# Designing a minibinder against Thioredoxin-like protein 4A

A single tryptophan, carried on a helix, marks this site on Thioredoxin-like protein 4A, which extends across strands and loops bearing several basic side chains. All structures and binding effects described here were computed, and none were measured.

Target sequence: MCLRRPHPSFPLPVPTRPGASRHPYLRGKARHPPARMSYMLPHLHNGWQVDQAILSEEDRVVVIRFGHDWDPTCMKMDEVLYSIAEKVKNFAVIYLVDITEVPDFNKMYELYDPCTVMFFFRNKHIMIDLGTGNNNKINWAMEDKQEMIDIIETVYRGARKGRGLVVSPKDYSTKYRY

Starting 69-residue minibinder: MTKLETFIKIAENFVKLYEEFLEMKAAFEASGDDDDSEIERIELEHEKQNLDFLYERLKVLYKELKAEQ

A model of the two together, with the target as the first chain:
């Protein structure tokens, strides 16, 4: 009965994995090494803190990871984001947002995936063509640190010139990505 | 920053972005139908979406500020 008509922009209809109960406090492994790096990145806790974070940067990209610190995809993404934060600090700042704690943006940014990374510059969302058909966000665990640095730098350089859409230095259409 | 200061700053940025949108729209309409038209159309539509995002934030903050009065 549920008739789904994907739009040409091709929304991402499946936000979470079914039934897998991976809760951070239910894991039996030692948690301190490697520590979940999510706790080492700044978190925003309500809608107007997110508004403030996006407003506060005149000359840096604001990178926001929407999701949950306990989500396996977010944990992989957050390890990369934490590892590069110092390297990109001159042109980017990175924040984490829990989409249950801060539901304010879920509908308008279609935050239905377990992990979503979006880029903002001077209070504007910036699109990036990744070759995936979704220019609005990165919604998988990007595991390569240099690739993420290159993406953030590309967003920075294009957005400073006034572009709302930039092109990723690498194509992520995905025949061999597992 | 207070919630009122955040509202005022977003409103200022909304006005600026609206003026940029009008310039982009005029430039797009003047450029004709060429190979760059699709990219320009995508960027123009996205600029409008960014205005809509700011407007939604203004509505939420305005309601909250009014409720605090």

In the starting model, the binder's first helix lay against target W48, D51, L55, N123 and K124. Its second helix reached target D51, F105, M108, Y109, K124 to M127 and R163 to L165. Each variant was made from the best design so far, the incumbent, and compared with it. Edits name binder residues and were carried forward only where stated.

## 1. L17Y+N50K

L17Y+N50K was predicted to bind far worse. On the first helix, Y17 traded leucine's contact with target K124 for a hydrogen bond to the target's R122 backbone. On the second, K50 lost asparagine's hydrogen bond to the target's H125 backbone and brought positive charge near K124. Repulsion was plausible, although neither edit was tested alone.

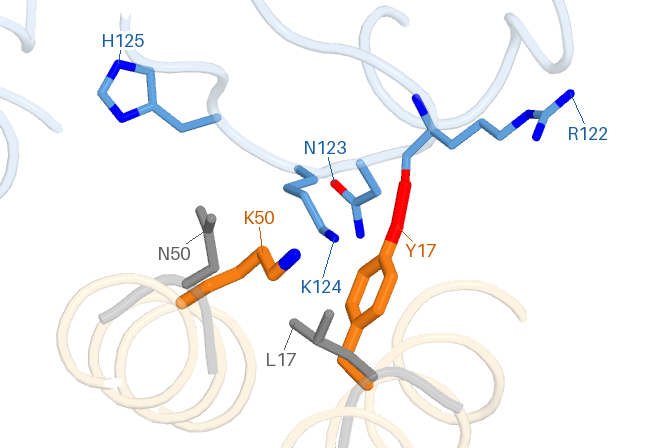
L17Y and N50K near target R122 to H125, with old side chains gray, new ones orange and target residues blue. These views use one predicted model apiece and draw its polar contacts as dashes; only those that persist from model to model count as bonds in the text.

## 2. R57K

R57K was predicted to weaken binding greatly. Lysine at this second-helix position kept the salt bridge to target D51 but lost arginine's packing against target F105 and M108. Charge alone apparently could not replace the broad guanidinium group here.

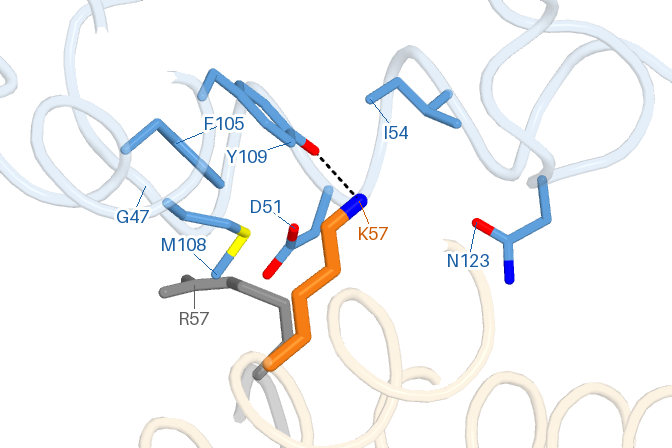
R57K with target D51, F105 and M108.

## 3. L17A

The L17A variant was predicted to bind worse. Alanine fell short of target K124, probably leaving the lysine's aliphatic stem less covered. Binder E43 also lost its hydrogen bond to the target's G164 backbone.

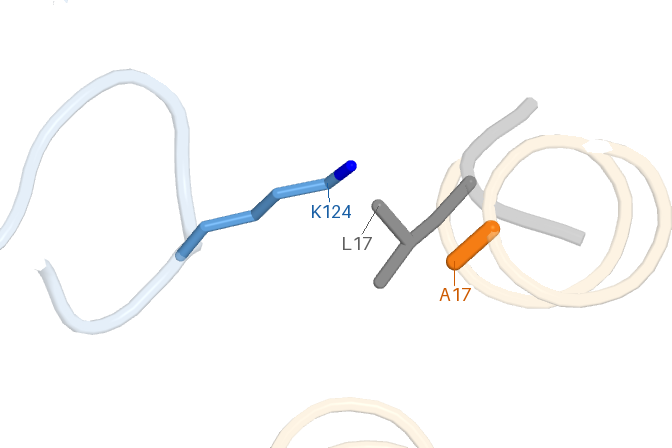
L17A beside target K124.

## 4. E47K+R57L

For E47K+R57L, the prediction was much worse binding. The edits removed the second-helix partners for salt bridges with target K124 and D51. The complex could not be modelled with confidence, so the new contacts were unknown.

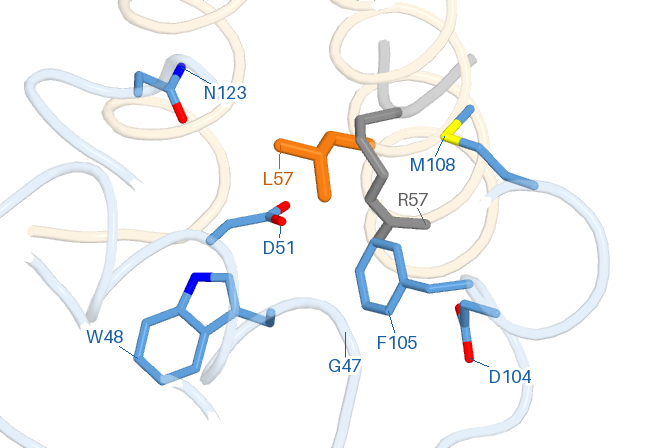
R57L with target D51, F105 and M108.

## 5. K9Y+H46N

K9Y+H46N was predicted to weaken binding sharply. Y9, on the first helix, only grazed target L55, against which lysine had rested. On the second helix, N46 hydrogen-bonded to the backbone of target H125 and G164 but lost histidine's packing against H125 and I126. Binder E43's salt bridge to target R163 also disappeared. Lost packing at either position may have contributed.

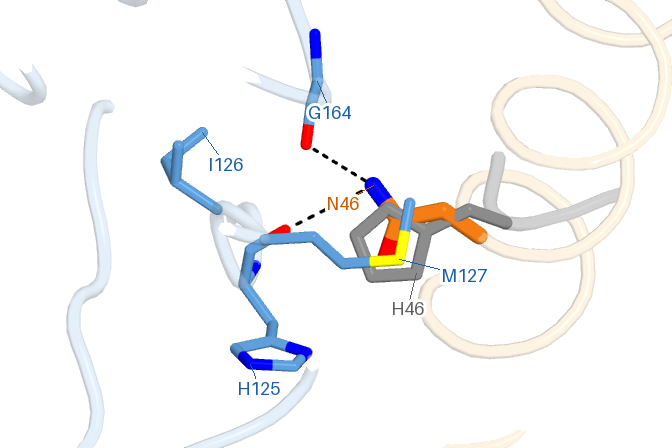
H46N with target H125, I126, M127 and G164.

## 6. I39L+E47R

Much worse binding was predicted for I39L+E47R. Both positions, on the second helix, ended up without lasting target contacts. I39 had only brushed target R163, whereas E47 had formed a salt bridge with target K124, making the charge reversal the likelier cause. Binder E43 again lost its bridge to R163.

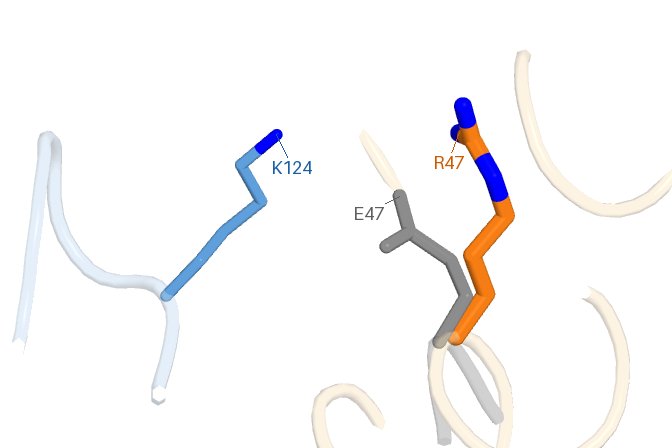
E47R beside target K124.

## 7. L17D

L17D was predicted to leave binding about the same. Aspartate made little contact with target K124, and binder E43 lost its bonds to target R163 and G164. The contacts did not explain why aspartate fared better than alanine, though attraction to the nearby lysine may have compensated.

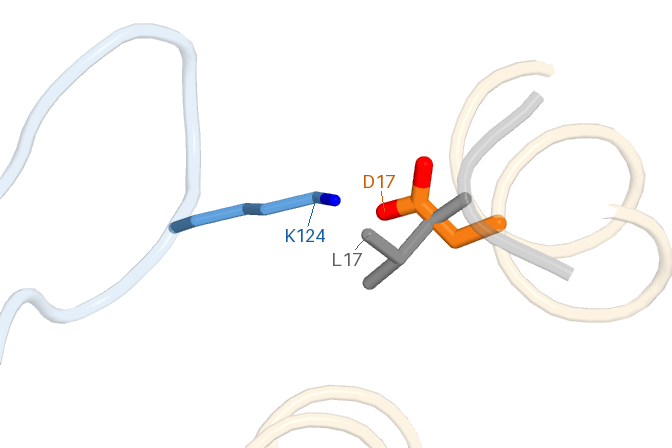
L17D beside target K124.

## 8. A11Q+E56I

A11Q+E56I was predicted to bind better and became the incumbent. Position 11, on the first helix, made no consistent target contact before or after. On the second helix, I56 settled against target M108, which glutamate had only skimmed. A nonpolar partner plausibly suited that methionine, but the edits were not separated.

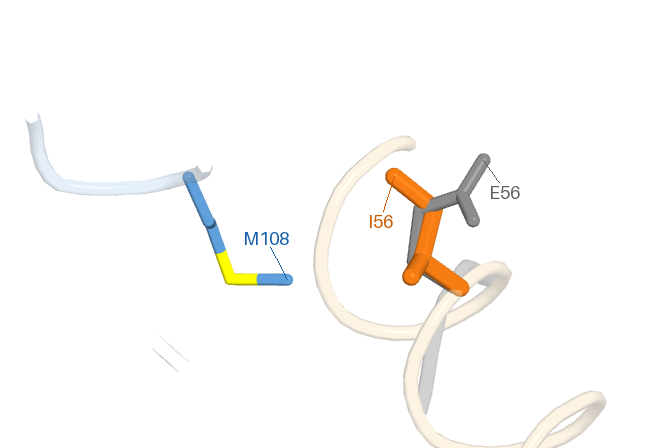
E56I beside target M108.

## 9. I10M

I10M was predicted to strengthen binding and joined A11Q+E56I in the incumbent. Methionine kept isoleucine's contacts with target D51 and L55, while binder T6 gained a hydrogen bond to target Q52 and binder N13 reached L55. The flexible, unbranched side chain may have let the first helix sit more snugly.

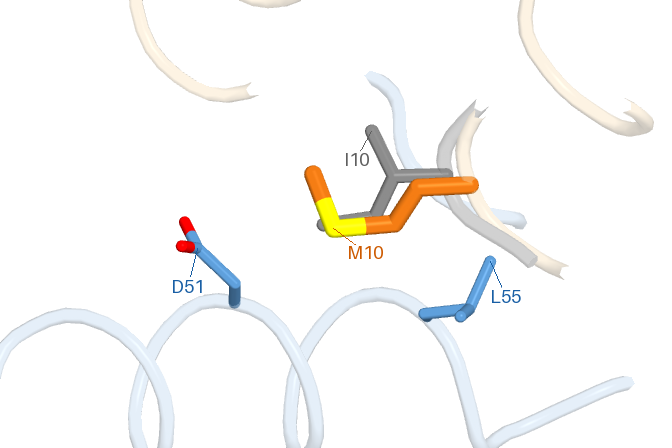
I10M with target D51 and L55.

## 10. I42H+L61M

Predicted binding was essentially unchanged by I42H+L61M. On the second helix, H42 lay against target M127 as isoleucine had, and M61 added target D51 to leucine's contact with W48. Binder T6, E64 and L65 also engaged W48, but losses elsewhere, including binder R57's packing against D51, may have offset these gains.

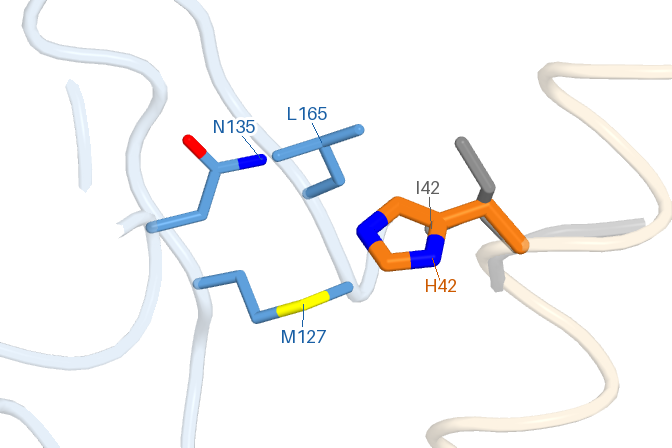
I42H with target M127, N135 and L165.

## 11. E43A+L61F

E43A+L61F was predicted to bind worse. F61 still met target W48. A43, on the second helix, lost all of glutamate's contacts: the salt bridge to target R163, and the packing and backbone hydrogen bonds at G164 and L165. Removing that carboxylate was the more likely cause.

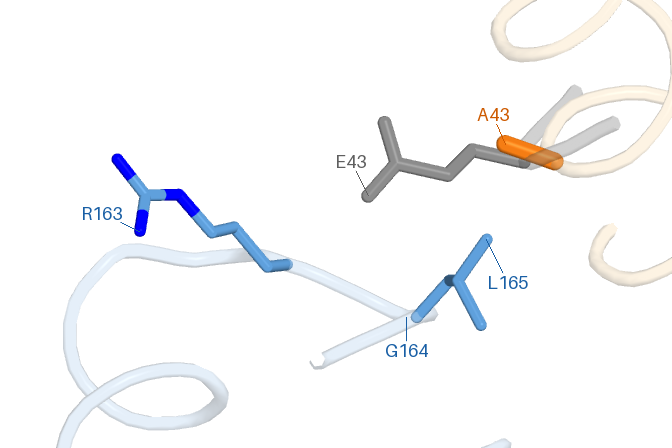
E43A with target R163, G164 and L165.

## 12. M1P

With M1P, predicted binding stayed about level. Proline at the binder's N-terminus still touched target Q52, but the pose shifted, and both the position 1 backbone and binder T6 lost hydrogen bonds to Q52. Those bonds appeared dispensable.

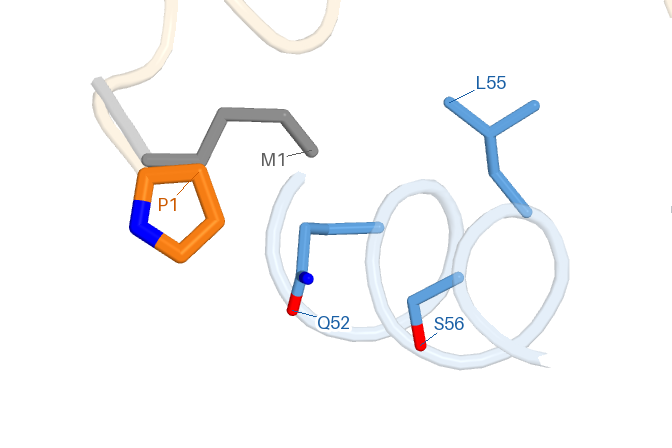
M1P near target Q52, L55 and S56.

## 13. E47F+R57K

E47F+R57K was predicted to bind about as well as the incumbent. F47 replaced the salt bridge to target K124 with packing. K57 lost arginine's bonds to target D104 and the target's G47 backbone, but kept the D51 bridge and hydrogen-bonded to target Y109. Unlike in variant 2, it also stayed against target F105 and M108. That could explain the different outcome, with either E47F or the inherited edits responsible.

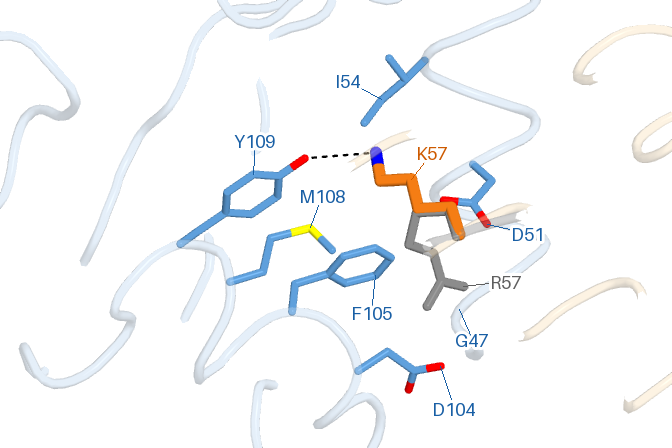
R57K with target D51, D104, F105, M108 and Y109.

## 14. N13Q+H46V

N13Q+H46V was predicted to weaken binding. The longer Q13, on the first helix, lost asparagine's hydrogen bond to target N123 and made only glancing contacts. V46 touched target M127 and G164 but gave up H125 and I126, and binder E43's bridge to target R163 broke. Either edit could have been responsible.

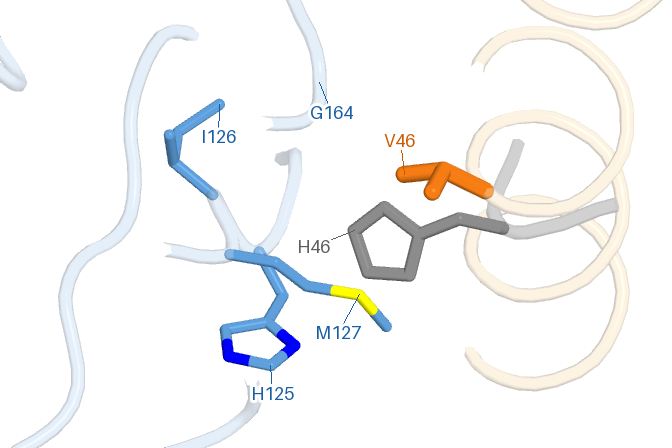
H46V with target H125, I126, M127 and G164.

## 15. I42Y

No clear change in binding was predicted for I42Y. Tyrosine kept the contact with target M127, reached target L165 and hydrogen-bonded to target N135. The position seemed to have room for a ring, although the extra contacts brought no evident benefit.

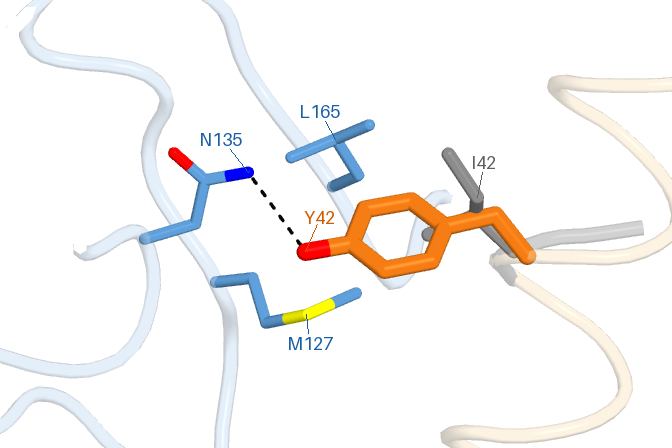
I42Y with target M127, N135 and L165.

## 16. F53V

The F53V variant was predicted to bind much like the incumbent. Valine, on the second helix, still reached target M108 and Y109, although binder I56 lost contact with M108. A smaller nonpolar side chain apparently sufficed.

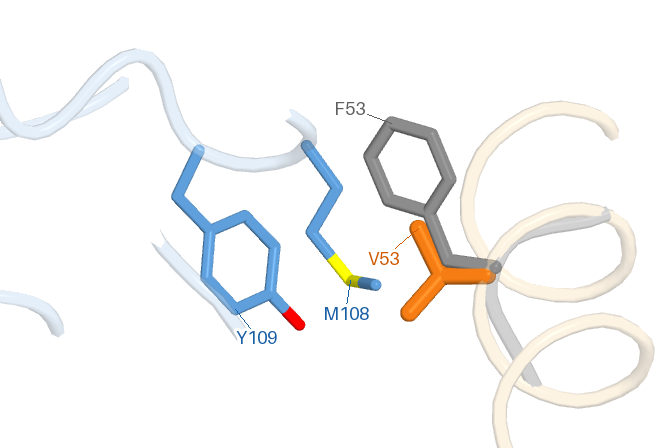
F53V with target M108 and Y109.

## 17. T6Q+H46K

Worse binding was predicted for T6Q+H46K. On the first helix, Q6 hydrogen-bonded to target W48 instead of Q52, and binder M1 left Q52. K46 kept histidine's hydrogen bond to target H125 and its packing against H125 and M127, but missed I126. All three H46 replacements lost I126, suggesting that the ring fitted best, though each came with another edit.

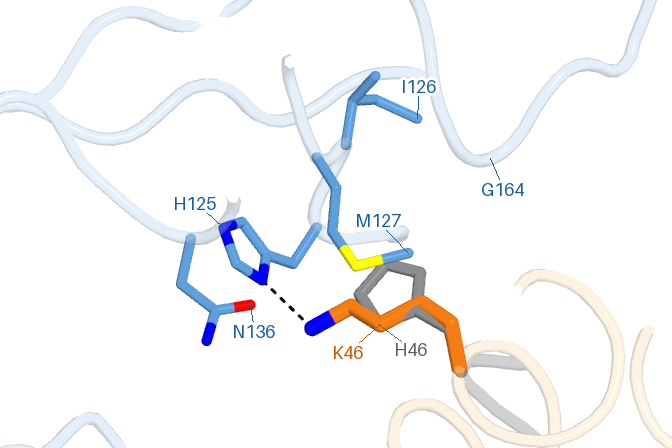
H46K with target H125, I126 and M127.

## What the target wants from a binder

The best design came from variant 9 and carried I10M+A11Q+E56I. It was predicted to bind better than the start, with a confidently modelled interface.

Final sequence: MTKLETFIKMQENFVKLYEEFLEMKAAFEASGDDDDSEIERIELEHEKQNLDFLYIRLKVLYKELKAEQ

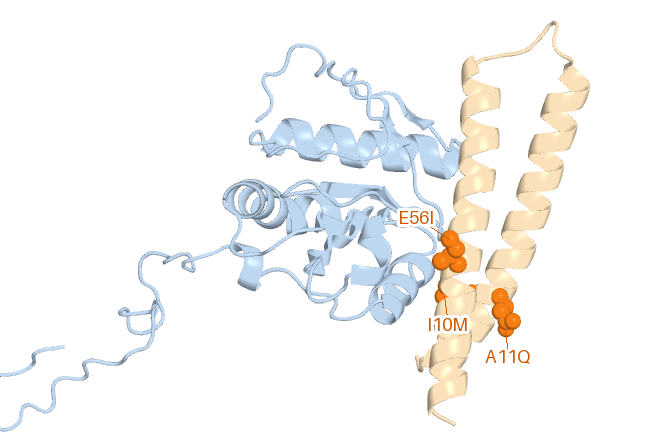
The final complex, with the target pale blue, the binder pale orange and side chains that differ from the start as orange spheres.

Along the binder's second helix, the predictions favored E43 facing target R163 and the G164 and L165 backbone, H46 across target H125 to M127, and N50 bonded to the target's H125 backbone. Much of that evidence came from paired edits. Arginine was the safer choice at binder position 57, pairing with target D51 while covering F105 and M108. Nonpolar side chains at binder positions 53 and 56 suited the surface around target M108.

On the first helix, the predictions favored M10 against target D51 and L55 and, less certainly, N13 bonded to target N123. Leucine or aspartate served at position 17, beside target K124. Binder positions 1 and 42 tolerated change.

The predictions argued against alanine at binder position 17 or 43, against replacing H46, and against positive charge at position 47 or 50, close to target K124.